# Nanobody binding to an Aliiroseovarius YopX domain protein

The target was a YopX protein domain-containing protein from Aliiroseovarius.

Target sequence (possibly one domain of the protein): MQVSLSKIINSSTFECSLGSFSAQLIGAKSYNVGDFFELDTTEVFERDLNLFQSVDEPGIIWDGERNWLTGILENILDRDTAILRIHDSQLLFEYSGSLVGFKDLPVSLMAMRLQLFPIEY

Starting nanobody: EVQLVESGGGLVQPGGSLRLSCTTSTSSRFIRLRGWYRQAPGKQRELVASIFHYGSTKYADSMKGRFTISRDNARNTVFLEMNNLTTEDTAVYYCNALVRVDAKGLALYWGQGTQVTVSS

Backbone model:
């Protein structure tokens, strides 16, 4: 999911148009407000990602411990791969739990870790 | 419009090997997920293997140990190496790609397929 940084709070905490998040910057380059990145989940483990049906507003919230990504679950997978739509943005993610019953529903994806990749690599 | 072209299918004897290729018309840097699927006559299309943009791979349980997915991003190509083939592997093999088409959107594209026939 492509994001532009609207604020840099500290070395691991950022804002974009979808909200606030905590992420590891991959590729160790300089970064500034207005820079574009690919925001993604880390490698999927059950303890790192959790999925819940939600009534919250679409967006991203960093609560100081976890990232909460809220949107509509879209499903393109055979088993455990899905797309989360947050407004008009789409996040591809792997999920080791059951996606059955969540398709096309509003959900919150809880992620302990996110990653920012440079757009060019 | 993104195009995918499969190649490398054909006739092979049981126990034989084939390497399938799928080339995309767009740069690999826009591709989030690529997969190989197969469909035998009268059966549903099933996942064989997939590879994420960050290099993680997945395999259908029945294909583990015999099939290997790999890529060459400089050539915009994904491969499926198929070893120890049996008549049950006879199918049309398709590649697909999930492509970032703008800053926010993903689109899924399919190839036309390549026939693999395992027969003595």
């Amino acid at each position: 999911m492509q994001v532009s940084l609207s604020k840099i709070i500290n070395s691991s905490t950022f804002e974009c148009s979808l909200g606030s998040f905590s992420a590891q910057l991959i590729g160790a380059k300089s970064y500034n407000v207005g820079d574009f990145f690919e925001l993604d989940t880390t490698e999927v483990f059950e303890r790192d990602l959790n999925l819940f049906q939600s009534v919250d507003e679409p967006g991203i919230i960093w609560d100081g411990e976890r990232n909460w990504l809220t949107g509509i679950l879209e499903n393109i997978l055979d088993r455990d791969t899905a797309i989360l739509r947050i407004h008009d943005s789409q996040l591809l993610f792997e999920y080791s739990g059951s996606l059955v019953g969540f398709k096309d529903l509003p959900v919150s994806l809880m992620a302990m870790r996110l990653q920012l990749f440079p757009i060019e690599y | 419009e993104v195009q995918l072209v499969e190649s490398g299918g054909g006739l092979v004897q049981p126990g034989g090997s084939l390497r399938l290729s799928c080339t995309t018309s767009t740069s690999s840097r826009f591709i989030r997920l690529r997969g190989w699927y197969r469909q035998a006559p009268g059966k549903q299309r099933e996942l064989v293997a997939s590879i994420f943009h960050y290099g993680s791979t997945k395999y259908a349980d029945s294909m583990k140990g015999r099939f290997t997915i790999s890529r060459d991003n400089a050539r915009n190509t994904v491969f499926l190496e198929m070893n120890n083939l049996t008549t049950e592997d006879t199918a049309v093999y398709y590649c697909n790609a999930l492509v970032r088409v703008d800053a926010k959107g993903l689109a899924l594209y399919w190839g036309q397929g390549t026939q693999v026939t395992v027969s003595s």

All structures and binding changes described here were computational predictions, not laboratory measurements.

## The CDR2 and CDR3 loops

The first step was A103S in the binder's CDR3 (numbering is sequential along each chain). The starting nanobody had no reliable placement on the target, so Ala103 had no assignable contacts. Predicted binding was unchanged. The added hydroxyl left the pose unresolved, and the starting design remained the parent, the best design so far.

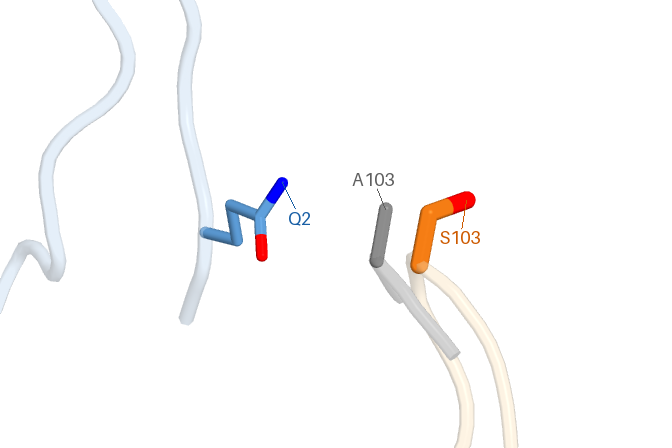
A103S near target Gln2, with the old side chain in gray, the new one in orange and the target in blue. Dashes in these pictures mark polar contacts in a single prediction; some don't hold up in repeat predictions, and the text doesn't count them.

L98K put a charge in place of a CDR3 leucine whose partners were likewise unknown. The variant ranked lower and was dropped. It had no dependable pose either, so contacts could not explain the loss.

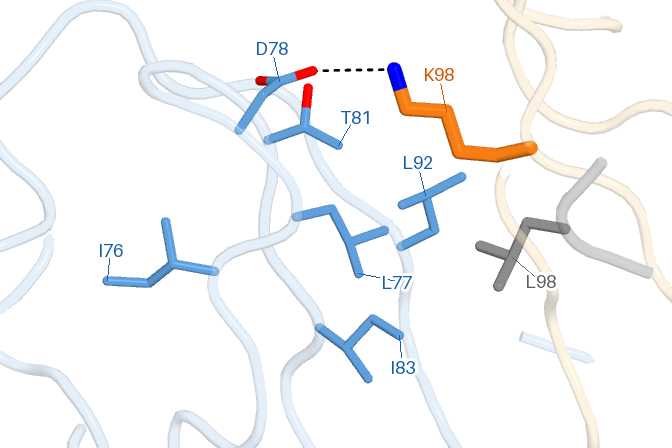
L98K with target Leu77, Asp78, Thr81, Ile83 and Leu92.

In CDR2, S56G removed the side chain of a serine that also had no defined partner. The ranking barely moved, the placement stayed uncertain, and serine was retained.

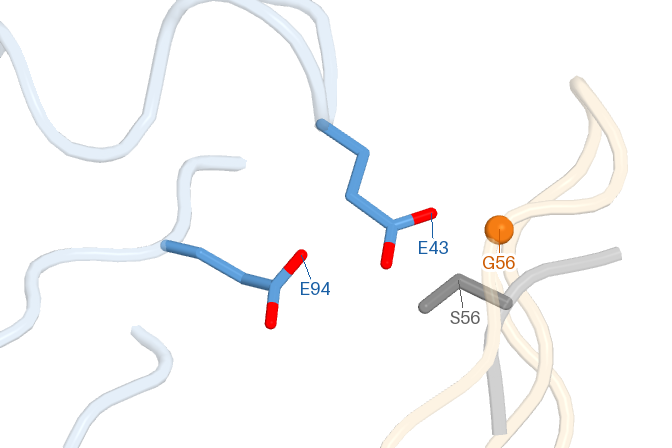
S56G beside target Glu43 and Glu94.

L106K exchanged another CDR3 leucine of the unplaced parent for lysine. Predicted binding was reduced, and leucine stayed. Neither design offered a trustworthy interface from which to infer a cause.

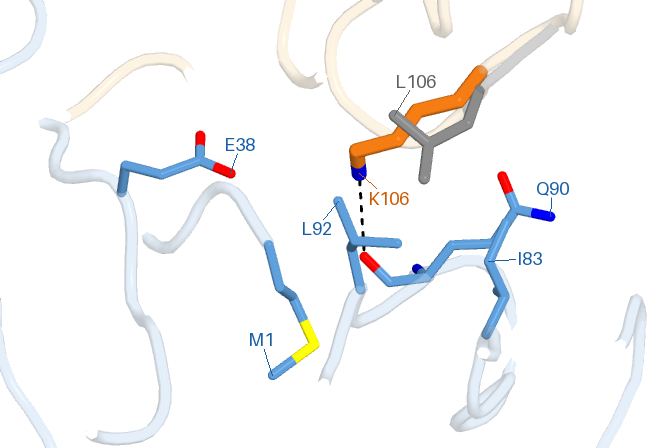
L106K with target Met1, Glu38, Ile83, Gln90 and Leu92.

## Binder positions 54, 29 and 100

Y54R replaced a CDR2 tyrosine, again without assignable contacts, with arginine. It outperformed the starting design in silico and became the parent. The nanobody now adopted a defined pose, with Arg54 forming a salt bridge to target Asp40 and resting against target Phe117. Arginine probably suited this spot because it can pair with a carboxylate while lying against an aromatic ring.

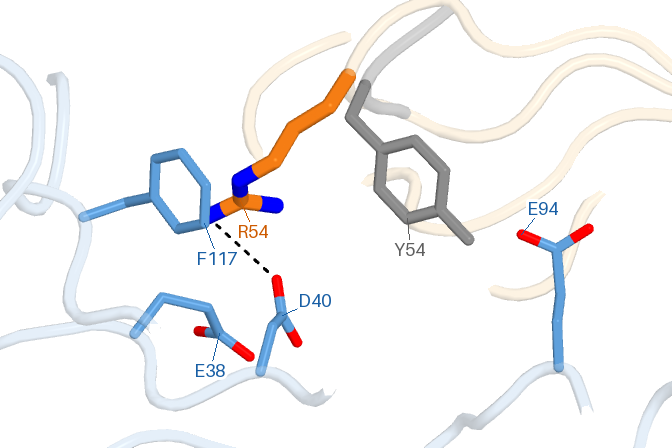
Y54R among target Glu38, Asp40, Glu94 and Phe117.

R29T shortened a CDR1 residue that lay against target Tyr121. Predicted binding was sharply reduced, and the substitution was discarded. The pose became uncertain again, suggesting that threonine was too short to preserve an important contact with the ring.

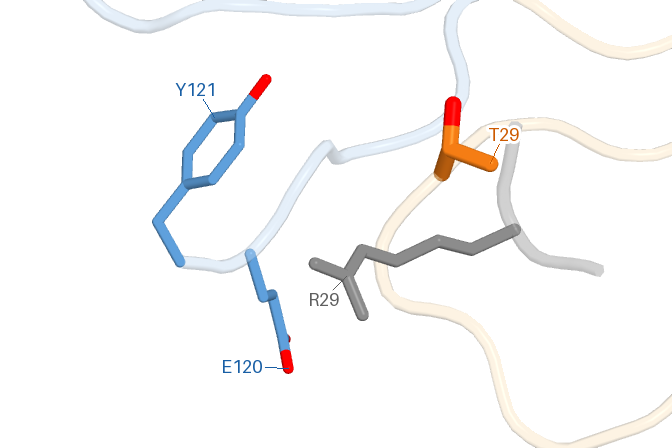
R29T near target Glu120 and Tyr121.

Next came R100Y in CDR3, where the arginine formed a salt bridge with target Glu38. This variant ranked higher and was carried forward. Tyr100 hydrogen-bonded to the target's Met1 backbone and to Glu38, and packed against Gln2 and Glu38. Elsewhere, binder Phe30 met target Tyr121 and binder Arg54 gained a salt bridge to Glu38, while binder Arg32 lost one to Asp40. Tyrosine seemed to add a closer fit while Arg54 took over the charge pairing.

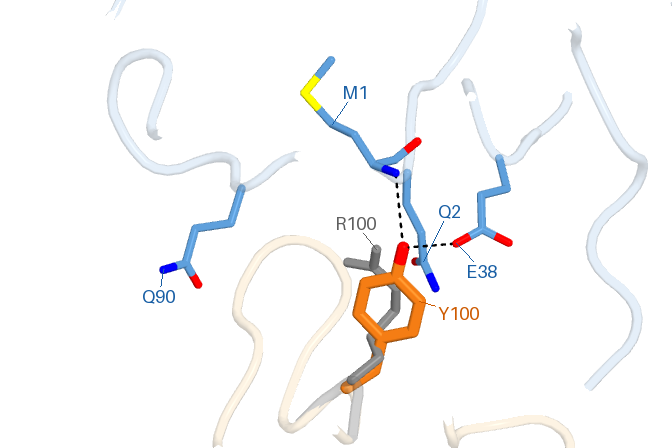
R100Y with target Met1, Gln2, Glu38 and Gln90.

R54Y restored the original tyrosine where arginine now contacted target Glu38, Asp40 and Phe117. The reversion ranked far lower, so Arg54 stayed. No reliable pose survived, consistent with the positive charge anchoring CDR2 to those acids.

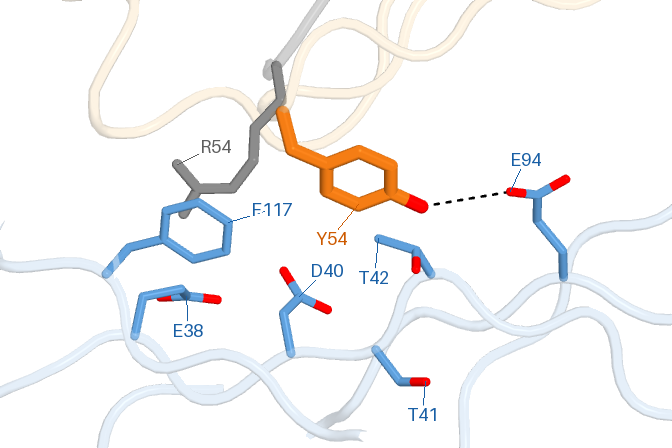
R54Y among target Glu38, Asp40, Thr42, Glu94 and Phe117.

R29L placed an aliphatic side chain at the contact with target Tyr121. It underperformed badly in silico and was rejected. As with threonine, the nanobody could no longer be placed with confidence, so hydrophobicity alone apparently could not replace arginine's reach and flat guanidinium group.

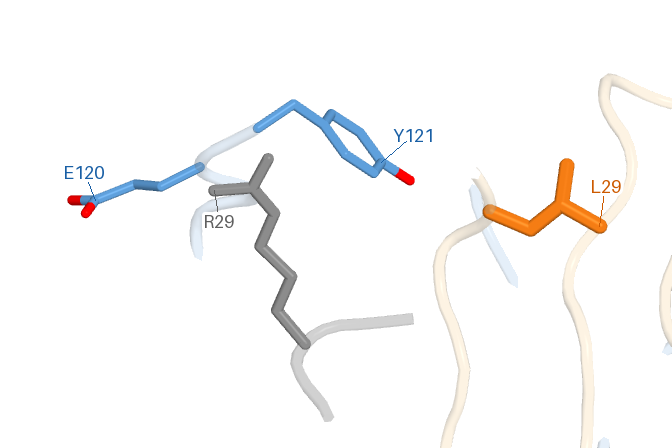
R29L laid onto the parent's pose, with target Glu120 and Tyr121.

Y100D introduced an acid where tyrosine touched target Met1, Gln2 and Glu38. The substitution was expected to hurt binding and was not kept. Asp100 found no lasting partner, and binder Arg32 lost its packing against Glu38. Aspartate was probably too short, and may have been repelled by that glutamate.

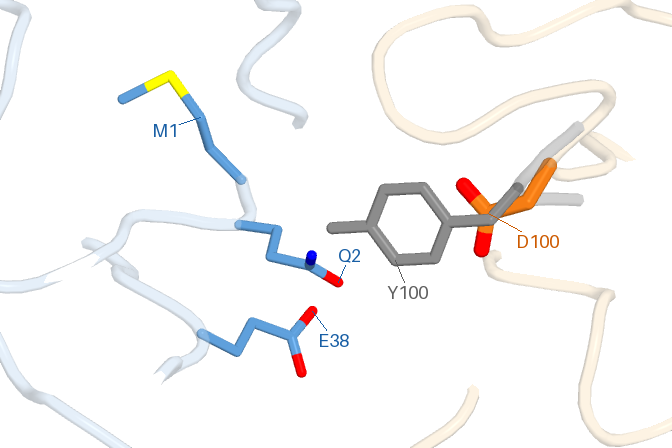
Y100D beside target Met1, Gln2 and Glu38.

## CDR2 and its neighbours

One step combined R32H+L33I+F52L+K58T. In the parent, Arg32 paired with target Glu38, Leu33 touched target Leu92, and Phe52 covered target Thr81, Leu92 and Glu94. Binder Lys58 formed salt bridges with target Asp78 and Glu94, lay against Asp80 and hydrogen-bonded to Thr81. Predicted binding fell steeply, and the parent was retained. The variant had no settled pose. Losing both positive charge and aromatic surface was a plausible cause, but no single substitution could be blamed.

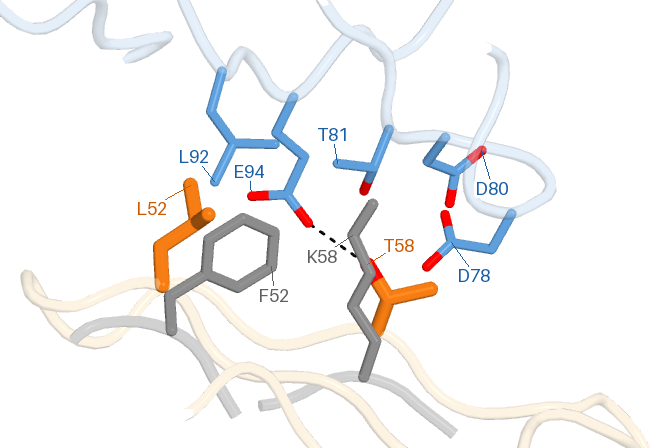
K58T and F52L with target Asp78, Asp80, Thr81, Leu92 and Glu94.

S56R lengthened a residue that only grazed target Glu94. Predicted binding was greatly improved, making this the new parent. Arg56 formed a salt bridge with Glu94 and a hydrogen bond to the target's Thr42 backbone. Binder Phe52 traded its contact with Thr81 for one with Thr42, and binder Arg54 reached target Glu43. The gain likely came from arginine's length and charge, neither of which glycine had offered in the earlier, unplaced design.

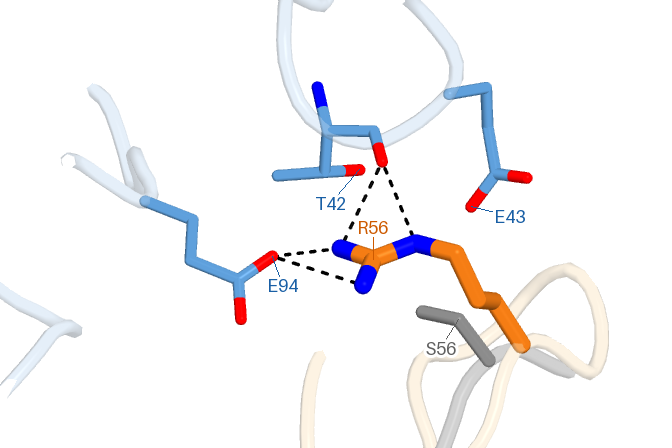
S56R with target Thr42, Glu43 and Glu94.

## Around CDR1 and CDR3

Y100R returned arginine to the position where tyrosine engaged target Met1, Gln2 and Glu38. It ranked below the parent, so Tyr100 remained. Arg100 touched Gln2 and paired with Glu38 but lacked the hydrogen bond to Met1. Binder Arg54 also lost its contacts with target Glu38 and Glu43, and binder Phe52 left target Thr42. The two arginines may have competed for Glu38.

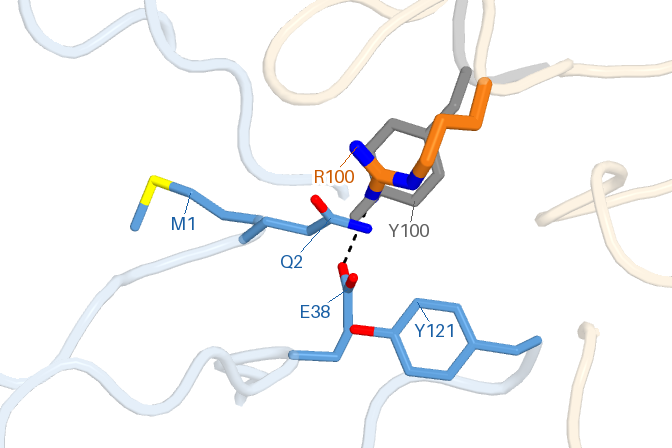
Y100R near target Met1, Gln2, Glu38 and Tyr121.

R29W put an indole in place of the arginine lying on target Tyr121. Predicted binding was essentially unchanged, and the parent kept Arg29. Trp29 packed against target Ile119 and Tyr121 and hydrogen-bonded to the Glu120 backbone. Taken with the threonine and leucine results, this suggested that a long side chain with a flat face mattered more here than charge.

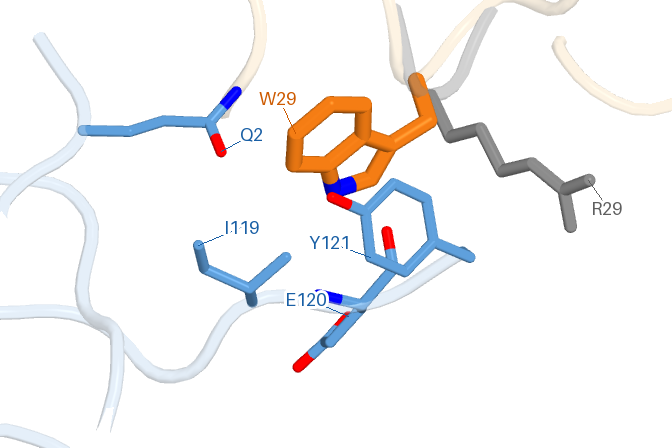
R29W with target Gln2, Ile119, Glu120 and Tyr121.

L106I altered a leucine that sat against target Gln90 and shared a backbone hydrogen bond with it. The variant ranked far lower and was set aside. Its pose was no longer dependable. Branching next to the backbone may have disturbed CDR3, although the contacts did not explain so large an effect.

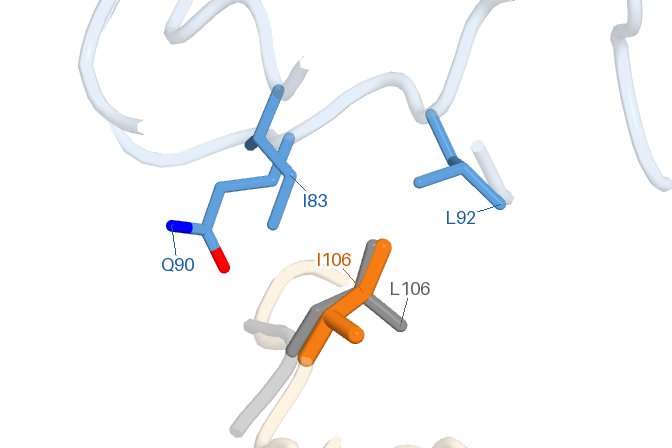
L106I beside target Ile83, Gln90 and Leu92.

R32M+H53K+D102N+G105D spanned all three binder loops. Arg32 had packed against target Glu38 and formed a salt bridge with it, while His53 only brushed that residue. Asp102 had no consistent partner, and Gly105 skimmed target Gln90. The combination was expected to help binding and became the parent.

Met32 preserved the packing against Glu38, and Lys53 now supplied a salt bridge to it. Asn102 still lacked a stable contact, and Asp105 lay at the fringe of target Arg85, Asp88 and Gln90. Binder Arg29 added contact with target Glu120. Binder Tyr100 left target Gln2 and Glu38, packing on Met1 and hydrogen-bonding to the Gln90 backbone. The rearrangement around Glu38 may have contributed, but none of these substitutions was tested alone.

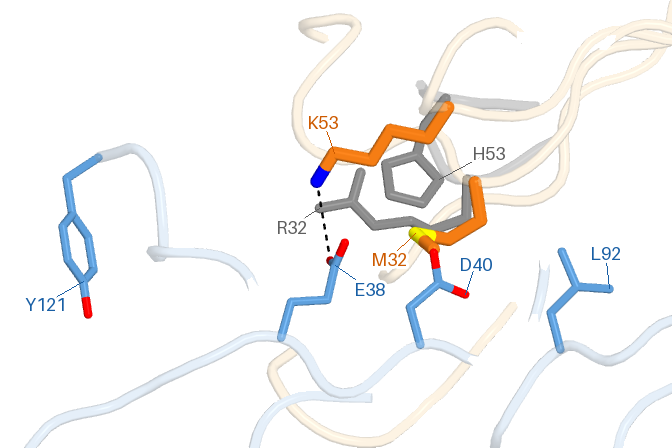
R32M and H53K with target Glu38, Asp40, Leu92 and Tyr121.

L33A trimmed the CDR1 leucine that rested on target Leu92. It strongly underperformed the parent in silico and was not adopted. Ala33 scarcely reached Leu92, and binder Arg29 lost its contact with target Glu120. The methyl group probably left a gap in the hydrophobic part of the interface.

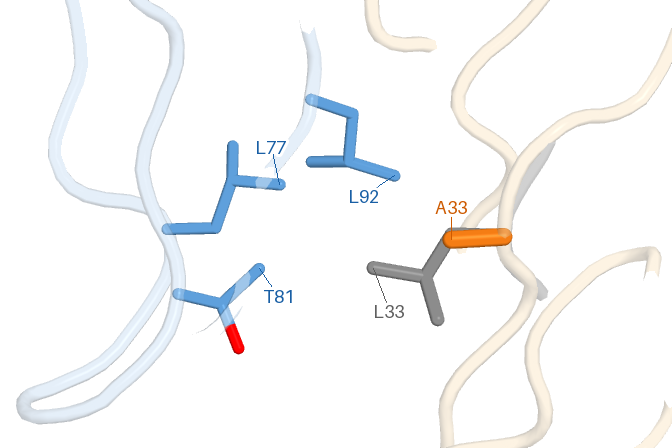
L33A near target Leu77, Thr81 and Leu92.

## The whole interface

The best design carried R32M+H53K+Y54R+S56R+R100Y+D102N+G105D. It ranked far above the starting nanobody and had a confidently predicted interface.

Final nanobody: EVQLVESGGGLVQPGGSLRLSCTTSTSSRFIMLRGWYRQAPGKQRELVASIFKRGRTKYADSMKGRFTISRDNARNTVFLEMNNLTTEDTAVYYCNALVYVNAKDLALYWGQGTQVTVSS

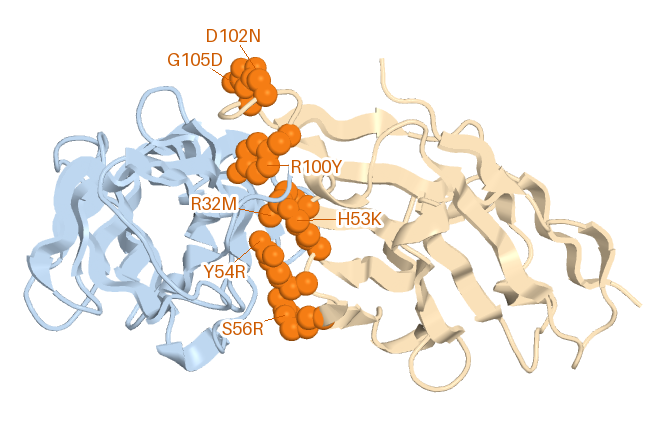
The final complex, with the target in pale blue, the binder in pale orange and side chains that differ from the start as orange spheres.

The predictions favored long, basic CDR2 side chains facing the target's acids. The clearest cases were binder Arg54 against Glu38 and Asp40, and binder Arg56 against Glu94. Lys53 paired with target Glu38 and Lys58 with target Asp78, Asp80 and Glu94, though both positions were only varied in combinations.

The target's strand residues Ile83 and Leu92 were best matched by bulky hydrophobic groups, supplied by binder Leu33, Phe52, Leu98 and Leu106. In CDR3, tyrosine was preferred at position 100, where it bonded to the target backbone. Binder Lys104, never varied, paired with target Asp88 and the Gln90 backbone. At binder position 29, the predictions favored a long, flat-ended side chain, arginine or tryptophan, against target Tyr121.

They argued against tyrosine at binder position 54, threonine or leucine at 29, alanine at 33, aspartate or arginine at 100, isoleucine at 106, and lysine at 98 or 106. Positive charge was expected to help where CDR2 met the target's carboxylates, but not in place of the leucines covering its hydrophobic patch.